Engineer: The target is large ribosomal subunit protein bL9 from an unclassified Candidatus Peregrinibacteria, possibly just one domain. Its sequence: MKVIFTQSVPGVARQGEVRNVKPGYFRNFLMPRELAIHATTRLISEWESKRKQMVIDKEQLREQFKEISKRLSEKPVLLEKKVTSKGTLYGGVKTSDVAKAVKEQLNIDLPEESIVISEPIKAVGTHKLLVHLEHKVEAKMQLKVVEKKA

The starting binder, a 77-residue minibinder: SSSSFRYLSPSEKMRRIRKVYRAVRRRAKGKSQREILRRADRLYKRVIRLEEKGGILPIIYEAYYDQLELLLEELEQ

The two are predicted to dock like this:
Amino acid sequence: MKVIFTQSVPGVARQGEVRNVKPGYFRNFLMPRELAIHATTRLISEWESKRKQMVIDKEQLREQFKEISKRLSEKPVLLEKKVTSKGTLYGGVKTSDVAKAVKEQLNIDLPEESIVISEPIKAVGTHKLLVHLEHKVEAKMQLKVVEKKA
Amino acid sequence: SSSSFRYLSPSEKMRRIRKVYRAVRRRAKGKSQREILRRADRLYKRVIRLEEKGGILPIIYEAYYDQLELLLEELEQ
């Protein structure tokens, strides 16, 4: 039988959820404790439509972040830094440097905390970075550090 | 378009619930209808308690309204 929970039951359901339960469980546990009531066909349909729309909305957001992930991975992002004659950077690469370069070149706003620099970047060349996007989407990007000319 | 009850404020929803409950009480007569009255009384007491605690989701008002309407329909058969 279908019931709607009028109060949250830990590990079972939250208030406003529609669940299929055994009649004995409803009669002997849920009803005496005022935790659920019968759900009408109209209410079940309304609840199912809201759930379907929430799933669709969540998938659309995830797809948007996957597209951002694809753009980050398609080509290296360039970062110009001053270097020694041996190709060593005078300073390291900061997450703020990366975020600025991504904004300028791709028009993507990355929070600095989303950018993972596991080990200091001290040389010119191509470096792989991990970016934590929203909705559990992760991106791999390439940072190409090049010598800044005068 | 959707049911007009869905778009009512919480206080308007409670007013509608109270109206249906009163209609059940007026029409529930005789021994065969005592069980309908007990069910309505229990439903109405529950929604009142939940409203006093606060934090009722809008769908909960609809659930109680629907159950009371079903009892009223049963009385009209």
């Amino acid at each position: 039988m279908k019931v709607i929970f009028t109060q949250s039951v830990p590990g079972v359901a939250r208030q406003g959820e529609v669940r299929n339960v055994k009649p004995g469980y409803f009669r002997n546990f849920l009803m005496p404790r005022e935790l659920a009531i019968h759900a009408t066909t109209r209410l079940i349909s309304e609840w199912e439509s809201k759930r379907k729309q929430m799933v669709i909305d969540k998938e659309q957001l995830r797809e948007q972040f996957k597209e951002i992930s694809k753009r980050l991975s398609e080509k290296p992002v360039l970062l110009e830094k001053k270097v020694t004659s041996k190709g060593t950077l005078y300073g390291g690469v900061k997450t703020s440097d990366v975020a600025k370069a991504v904004k300028e070149q791709l028009n993507i706003d990355l929070p600095e905390e989303s950018i993972v620099i596991s080990e200091p970047i001290k040389a010119v060349g191509t470096h792989k970075l991990l970016v934590h996007l929203e909705h559990k989407v992760e991106a791999k990007m390439q940072l190409k550090v090049v010598e800044k000319k005068a | 378009s959707s049911s007009s009850f869905r778009y009512l404020s919480p206080s308007e929803k409670m007013r509608r619930i109270r109206k249906v409950y009163r209609a059940v009480r007026r029409r529930a007569k005789g021994k065969s209808q005592r069980e309908i009255l007990r069910r309505a009384d229990r439903l109405y007491k529950r929604v009142i308690r939940l409203e006093e605690k606060g934090g009722i989701l809008p769908i909960i008002y609809e659930a109680y309204y629907d159950q009371l309407e079903l009892l009223l329909e049963e009385l009209e058969q």

What is the site like?

Analyst: It spans strands bearing the target's I4 and I37, loops with T6, Q15 and E34, and a helix carrying R42, L43, E46 and W47. The binder meets it mainly with its second and third helices. Every structure and every gain, loss or tie here is computed, not measured. The best design so far serves as the template, and mutations always refer to the binder.

Engineer: Take I60G/A63W/Q67N/L70R. I60 rests on the target's I4, T6 and Q15, A63 on I4 and I37; Q67 hydrogen-bonds to H38's backbone, and L70 grazes T40. Does this weaken or strengthen the grip?

Analyst: The prediction is that it weakens it, leaving no reliable pose. Glycine removes packing and tryptophan may crowd the strands, though neither is tested alone.

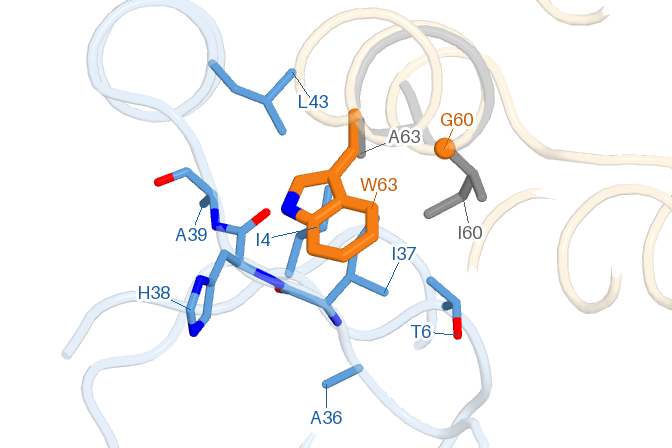
A63W and I60G on the template's pose near target I4, T6 and I37, with old side chains gray, new ones orange and target residues blue. These views use one predicted model apiece and draw its polar contacts as dashes; some don't hold up in repeat predictions, and the text doesn't count them.

Engineer: Good or bad for binding: R6K/Y64W? R6 forms a salt bridge with the target's E46, and Y64 lies against T6 and I37.

Analyst: Bad, in the prediction, with no dependable placement. Lysine keeps the charge, so the larger ring is a plausible suspect.

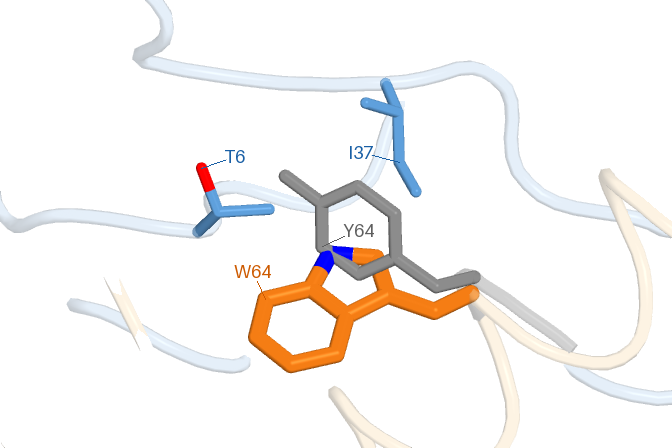
Y64W overlaid on the template's pose beside target T6 and I37.

Engineer: Would R6A/R49H/L50I/L70W hurt how the binder sticks? R6 and R49 pair with the target's E46 and E34, L50 touches T6 and Q7, and L70 skims T40.

Analyst: Yes, it's predicted to hurt, and the pose becomes uncertain. Giving up two salt bridges together may contribute.

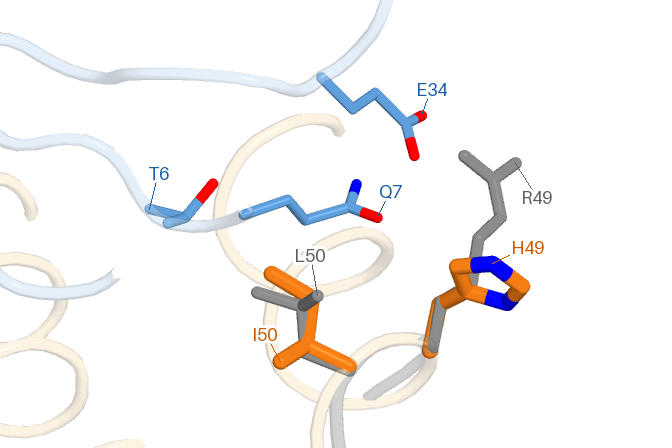
L50I and R49H on the template's pose, with target T6, Q7 and E34.

Engineer: How is binding affected by R49L/E62H? R49 pairs with the target's E34; E62 pairs with R42 but sits near the like-charged E46.

Analyst: It isn't, really, by the prediction. L49 has no lasting contact, while H62 nestles against the target's L43 and W47 and hydrogen-bonds to W47. Gains and losses may cancel. The template stays.

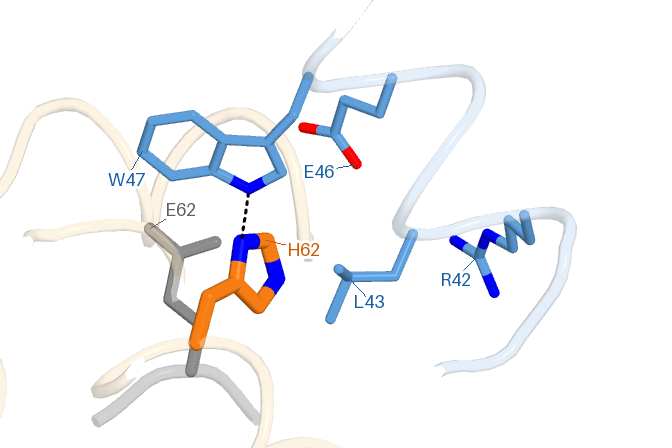
E62H among target R42, L43, E46 and W47.

Engineer: Does the S4W variant hold on as well as before? S4, in a loop, has no consistent target contact.

Analyst: No, it's predicted to hold on less well, without a trustworthy pose. The contacts don't explain why.

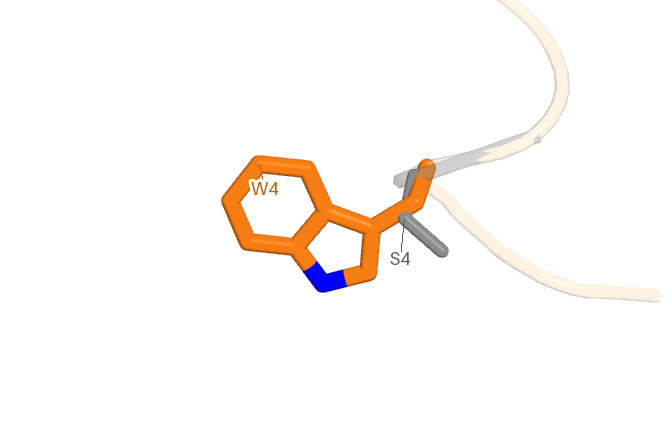
S4W, with no target residue near enough to draw.

Engineer: True or false: I56V/I60E/A63E/L70M changes binding very little. I56 and L70 only brush the target's Q15 and T40, while I60 covers I4, T6 and Q15, and A63 meets I4 and I37.

Analyst: False; predicted binding deteriorates and no clear pose emerges. Burying two carboxylates against largely nonpolar side chains is probably costly.

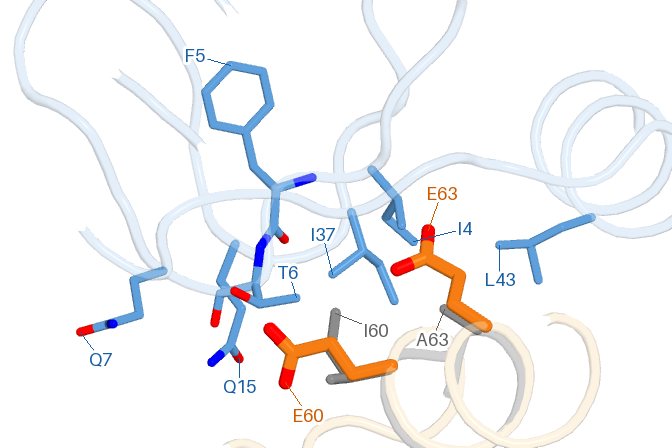
I60E and A63E on the template's pose near target I4, T6, Q15 and I37.

Engineer: D66 touches and hydrogen-bonds to the target's T40 and forms a salt bridge with its R42. Does D66H loosen or tighten the grip?

Analyst: It's expected to loosen it, and the placement is uncertain. This lone mutation suggests that a short, acidic side chain suits the spot, serving both hydroxyl and arginine.

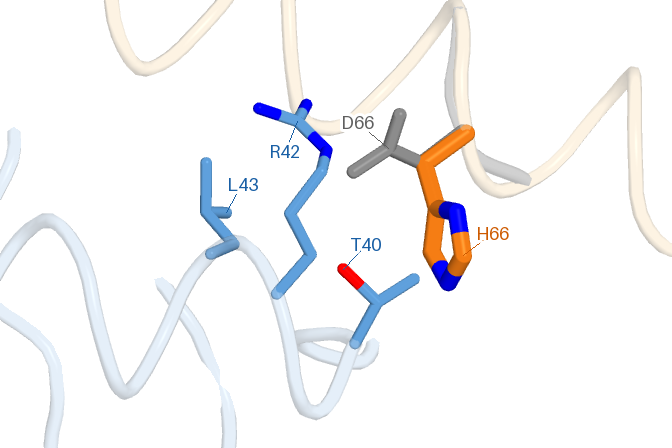
D66H on the template's pose beside target T40, R42 and L43.

Engineer: Good or bad: R49L/I59A/E62D/D66E? R49 pairs with the target's E34, and E62 and D66 with its R42. I59 sits among I4, G16, L43 and W47.

Analyst: Bad for predicted binding, with no settled pose. Alanine likely leaves a hydrophobic gap, and resizing both acids may misalign their salt bridges.

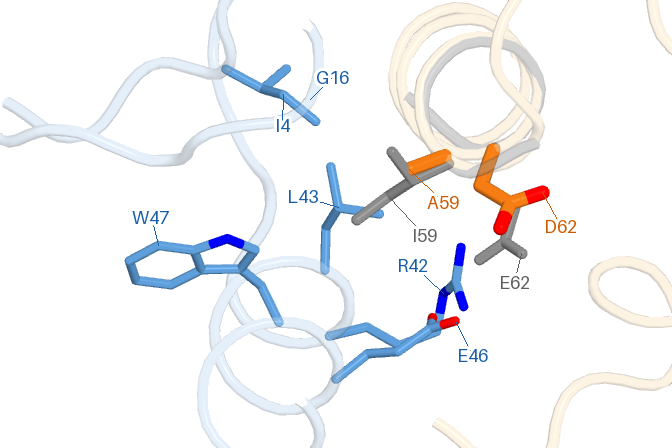
I59A and E62D on the template's pose, with target I4, R42, L43 and W47.

Engineer: Would S4W/R6M/R46H/E62H hurt? S4 has no regular partner, R6 pairs with the target's E46, R46 contacts E34 and M31's backbone, and E62 pairs with the target's R42, close to E46.

Analyst: No, it's predicted to help greatly, and this becomes the template. M6 lies against the target's W47 and K50, H46 hydrogen-bonds to E34, and H62 again engages L43 and W47. W4 still lacks a steady contact. Covering W47 and removing an acid near E46 may both pay, but no single mutation can take the credit.

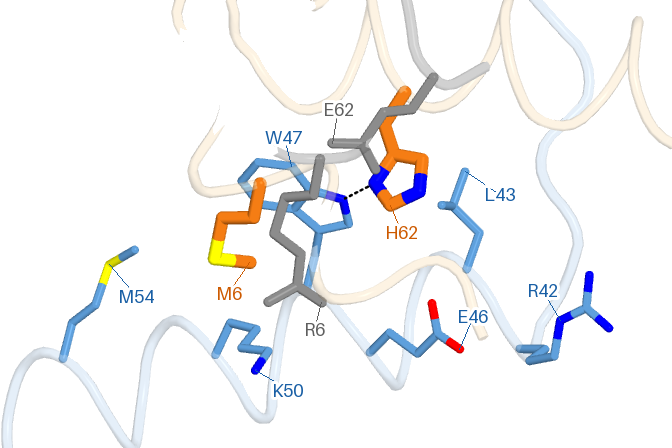
E62H and R6M around target L43, E46, W47 and K50.

Engineer: How is binding affected by H46Y/G55R/I60S/Y64F? H46 bonds to the target's E34, G55 grazes Q15, I60 touches T6 and Q15, and Y64 touches T6 and I37.

Analyst: Hardly at all in the prediction, so the template stays. Y46 hydrogen-bonds to the target's T6 and the backbone of E34 through A36, and R55's backbone bonds to Q15. But S60 makes only glancing contact and F64 keeps just I37, perhaps offsetting those gains.

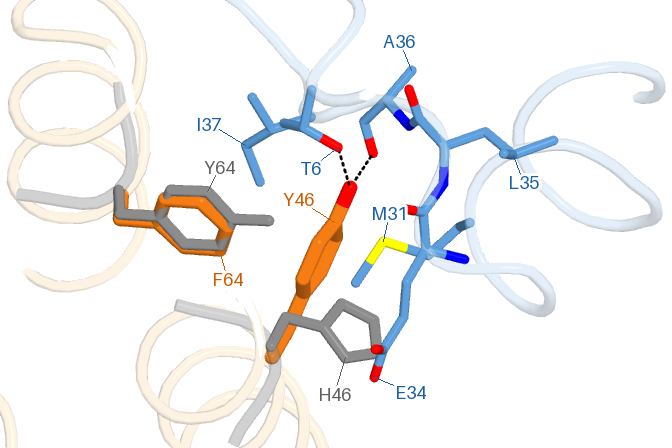
H46Y and Y64F near target T6, E34, A36 and I37.

Engineer: With Y64F alone, changing that ring against the target's T6 and I37, does the binder hold on as well?

Analyst: Yes, and even better, as modelled; it is the new template. F64 keeps both contacts, while the binder's H46 trades its bond to E34's side chain for bonds to T6 and E34's backbone. Dropping the hydroxyl may spare a burial penalty and give H46 room.

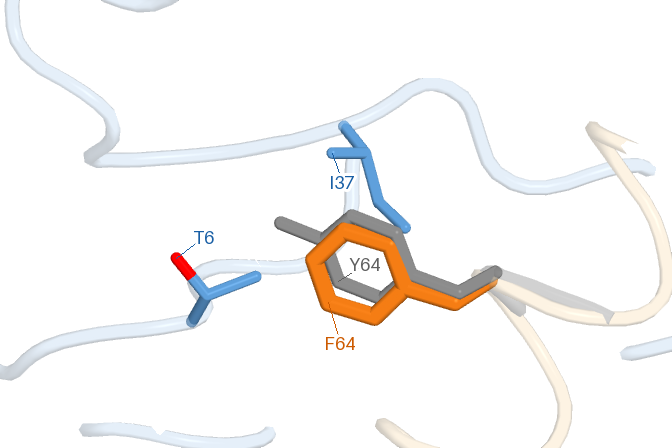
Y64F against target T6 and I37.

Engineer: True or false: S2G/R42I/K45R/L57A changes binding very little. S2 hydrogen-bonds to the target's E46, the binder's R42 touches M31, K45 brushes E34, and L57 leans on Q15.

Analyst: True, as predicted, and the template stays. G2 and I42 largely let go, R45 still only brushes E34, and A57 bonds to the target's Q15 through its backbone. These side chains seem peripheral.

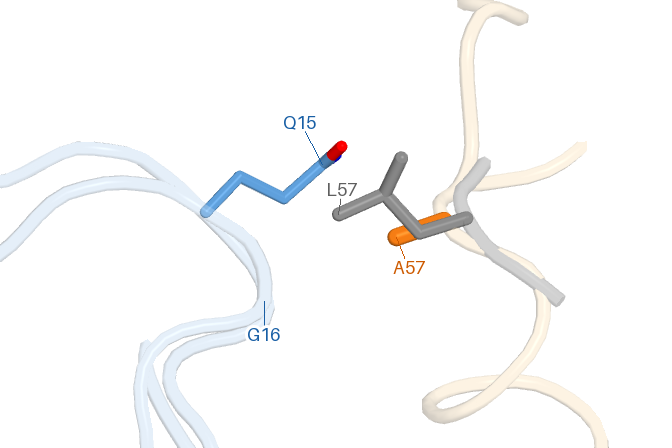
L57A beside target Q15 and G16.

Engineer: Does H46V/L50F/A63Q/F64I weaken or strengthen the grip? H46 bonds to the target's T6 and E34, L50 touches T6 and Q7, A63 meets I37, and F64 covers T6 and I37.

Analyst: It weakens the predicted grip sharply, leaving no credible pose. Valine cannot replace histidine's hydrogen bonds, and the other three probably disturb the fit around T6 and I37.

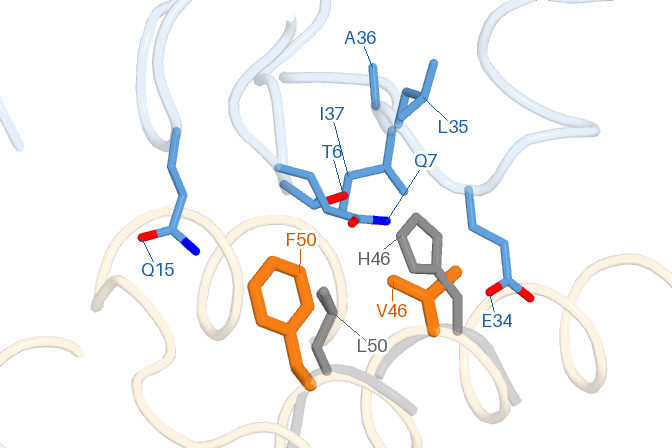
H46V and L50F on the template's pose near target T6, Q7 and E34.

Engineer: Good or bad: F64L/L70F? F64 spans the target's T6 and I37, and L70 just reaches T40.

Analyst: Very bad, by the prediction. L64 retains only I37, F70 finds no stable partner, and the binder's I60 loses I4 and G16. Leucine may fill the space less well than a flat ring, though L70F could share the blame.

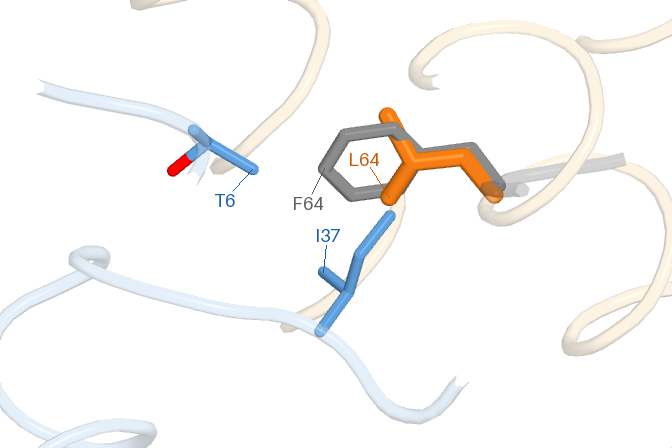
F64L with target T6 and I37.

Engineer: Would R42T/Q67L hurt? The binder's R42 touches the target's M31, and Q67 rests on and hydrogen-bonds to H38.

Analyst: Yes, it's predicted to hurt badly. T42 loses contact, L67 turns to the target's I37 and L43, and the pose shifts, taking M6 off W47. Since R42I appeared in a neutral variant, the lost H38 bond is the likelier cause.

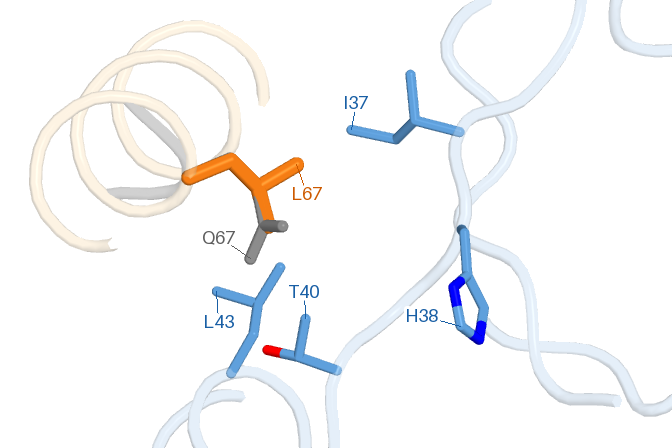
Q67L, with the old binder laid onto the new pose, near target I37, H38 and L43.

Engineer: How is binding affected by F5W/I60V? F5 has no persistent contact; I60 touches the target's I4, T6, Q15 and G16.

Analyst: Positively, in the prediction, so both join the template. V60 keeps T6 and Q15. W5 only grazes the target's W47, but the binder's W4 now settles against W47 and K50. The gain may come from that loop repacking, though neither mutation is isolated.

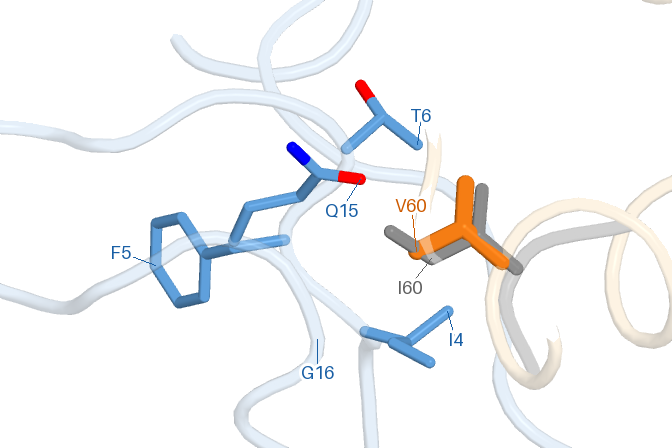
I60V near target I4, T6, Q15 and G16.

Engineer: Does the I59L/A63K variant hold on as well? I59 lies between the target's I4 and W47, and A63 against I4 and I37.

Analyst: No, it's predicted to hold on far less well, with no convincing pose. A long, charged lysine probably fits poorly where a methyl group sat, and leucine's different branching may add strain.

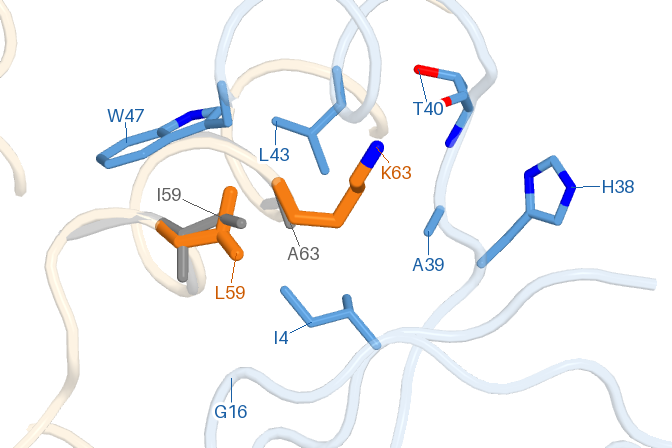
I59L and A63K on the template's pose among target I4, H38, L43 and W47.

Engineer: True or false: Q67N changes binding very little. Q67 touches and hydrogen-bonds to the target's H38.

Analyst: True, as computed. N67 bonds to H38's backbone, so a shorter amide apparently suffices. The template keeps Q67.

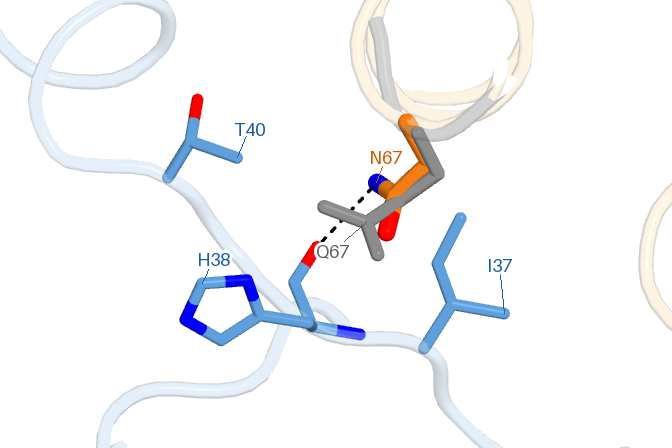
Q67N beside target I37, H38 and T40.

Engineer: Which design comes out best?

Analyst: The one carrying S4W/F5W/R6M/R46H/I60V/E62H/Y64F, predicted to bind far better than the start, with a confidently modelled interface: SSSWWMYLSPSEKMRRIRKVYRAVRRRAKGKSQREILRRADRLYKHVIRLEEKGGILPIVYHAFYDQLELLLEELEQ

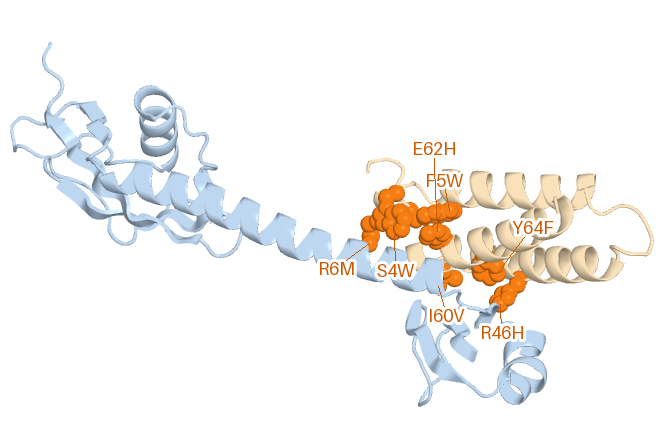
The final complex, target pale blue and binder pale orange, with side chains that differ from the start as orange spheres.

Engineer: So what does this target want from a binder?

Analyst: The predictions favor a snug nonpolar face on the third helix: I59 against the target's I4 and W47, V60 against T6 and Q15, a small A63 against I4 and I37, and phenylalanine at 64 over T6 and I37. They also favor covering the target's W47, here with the binder's H62, M6 and W4, although those arrive together.

Around that core, they favor polar partners: a hydrogen-bonding ring at binder position 46 for the target's T6 and E34, aspartate at 66 for its T40 and R42, and an amide at 67 for H38.

They argue against histidine at 66. More tentatively, since these come in combinations, avoid larger or charged residues at 63, glycine or glutamate at 60, replacing I59, tryptophan or aliphatic side chains at 64, and purely nonpolar ones at 46 or 67.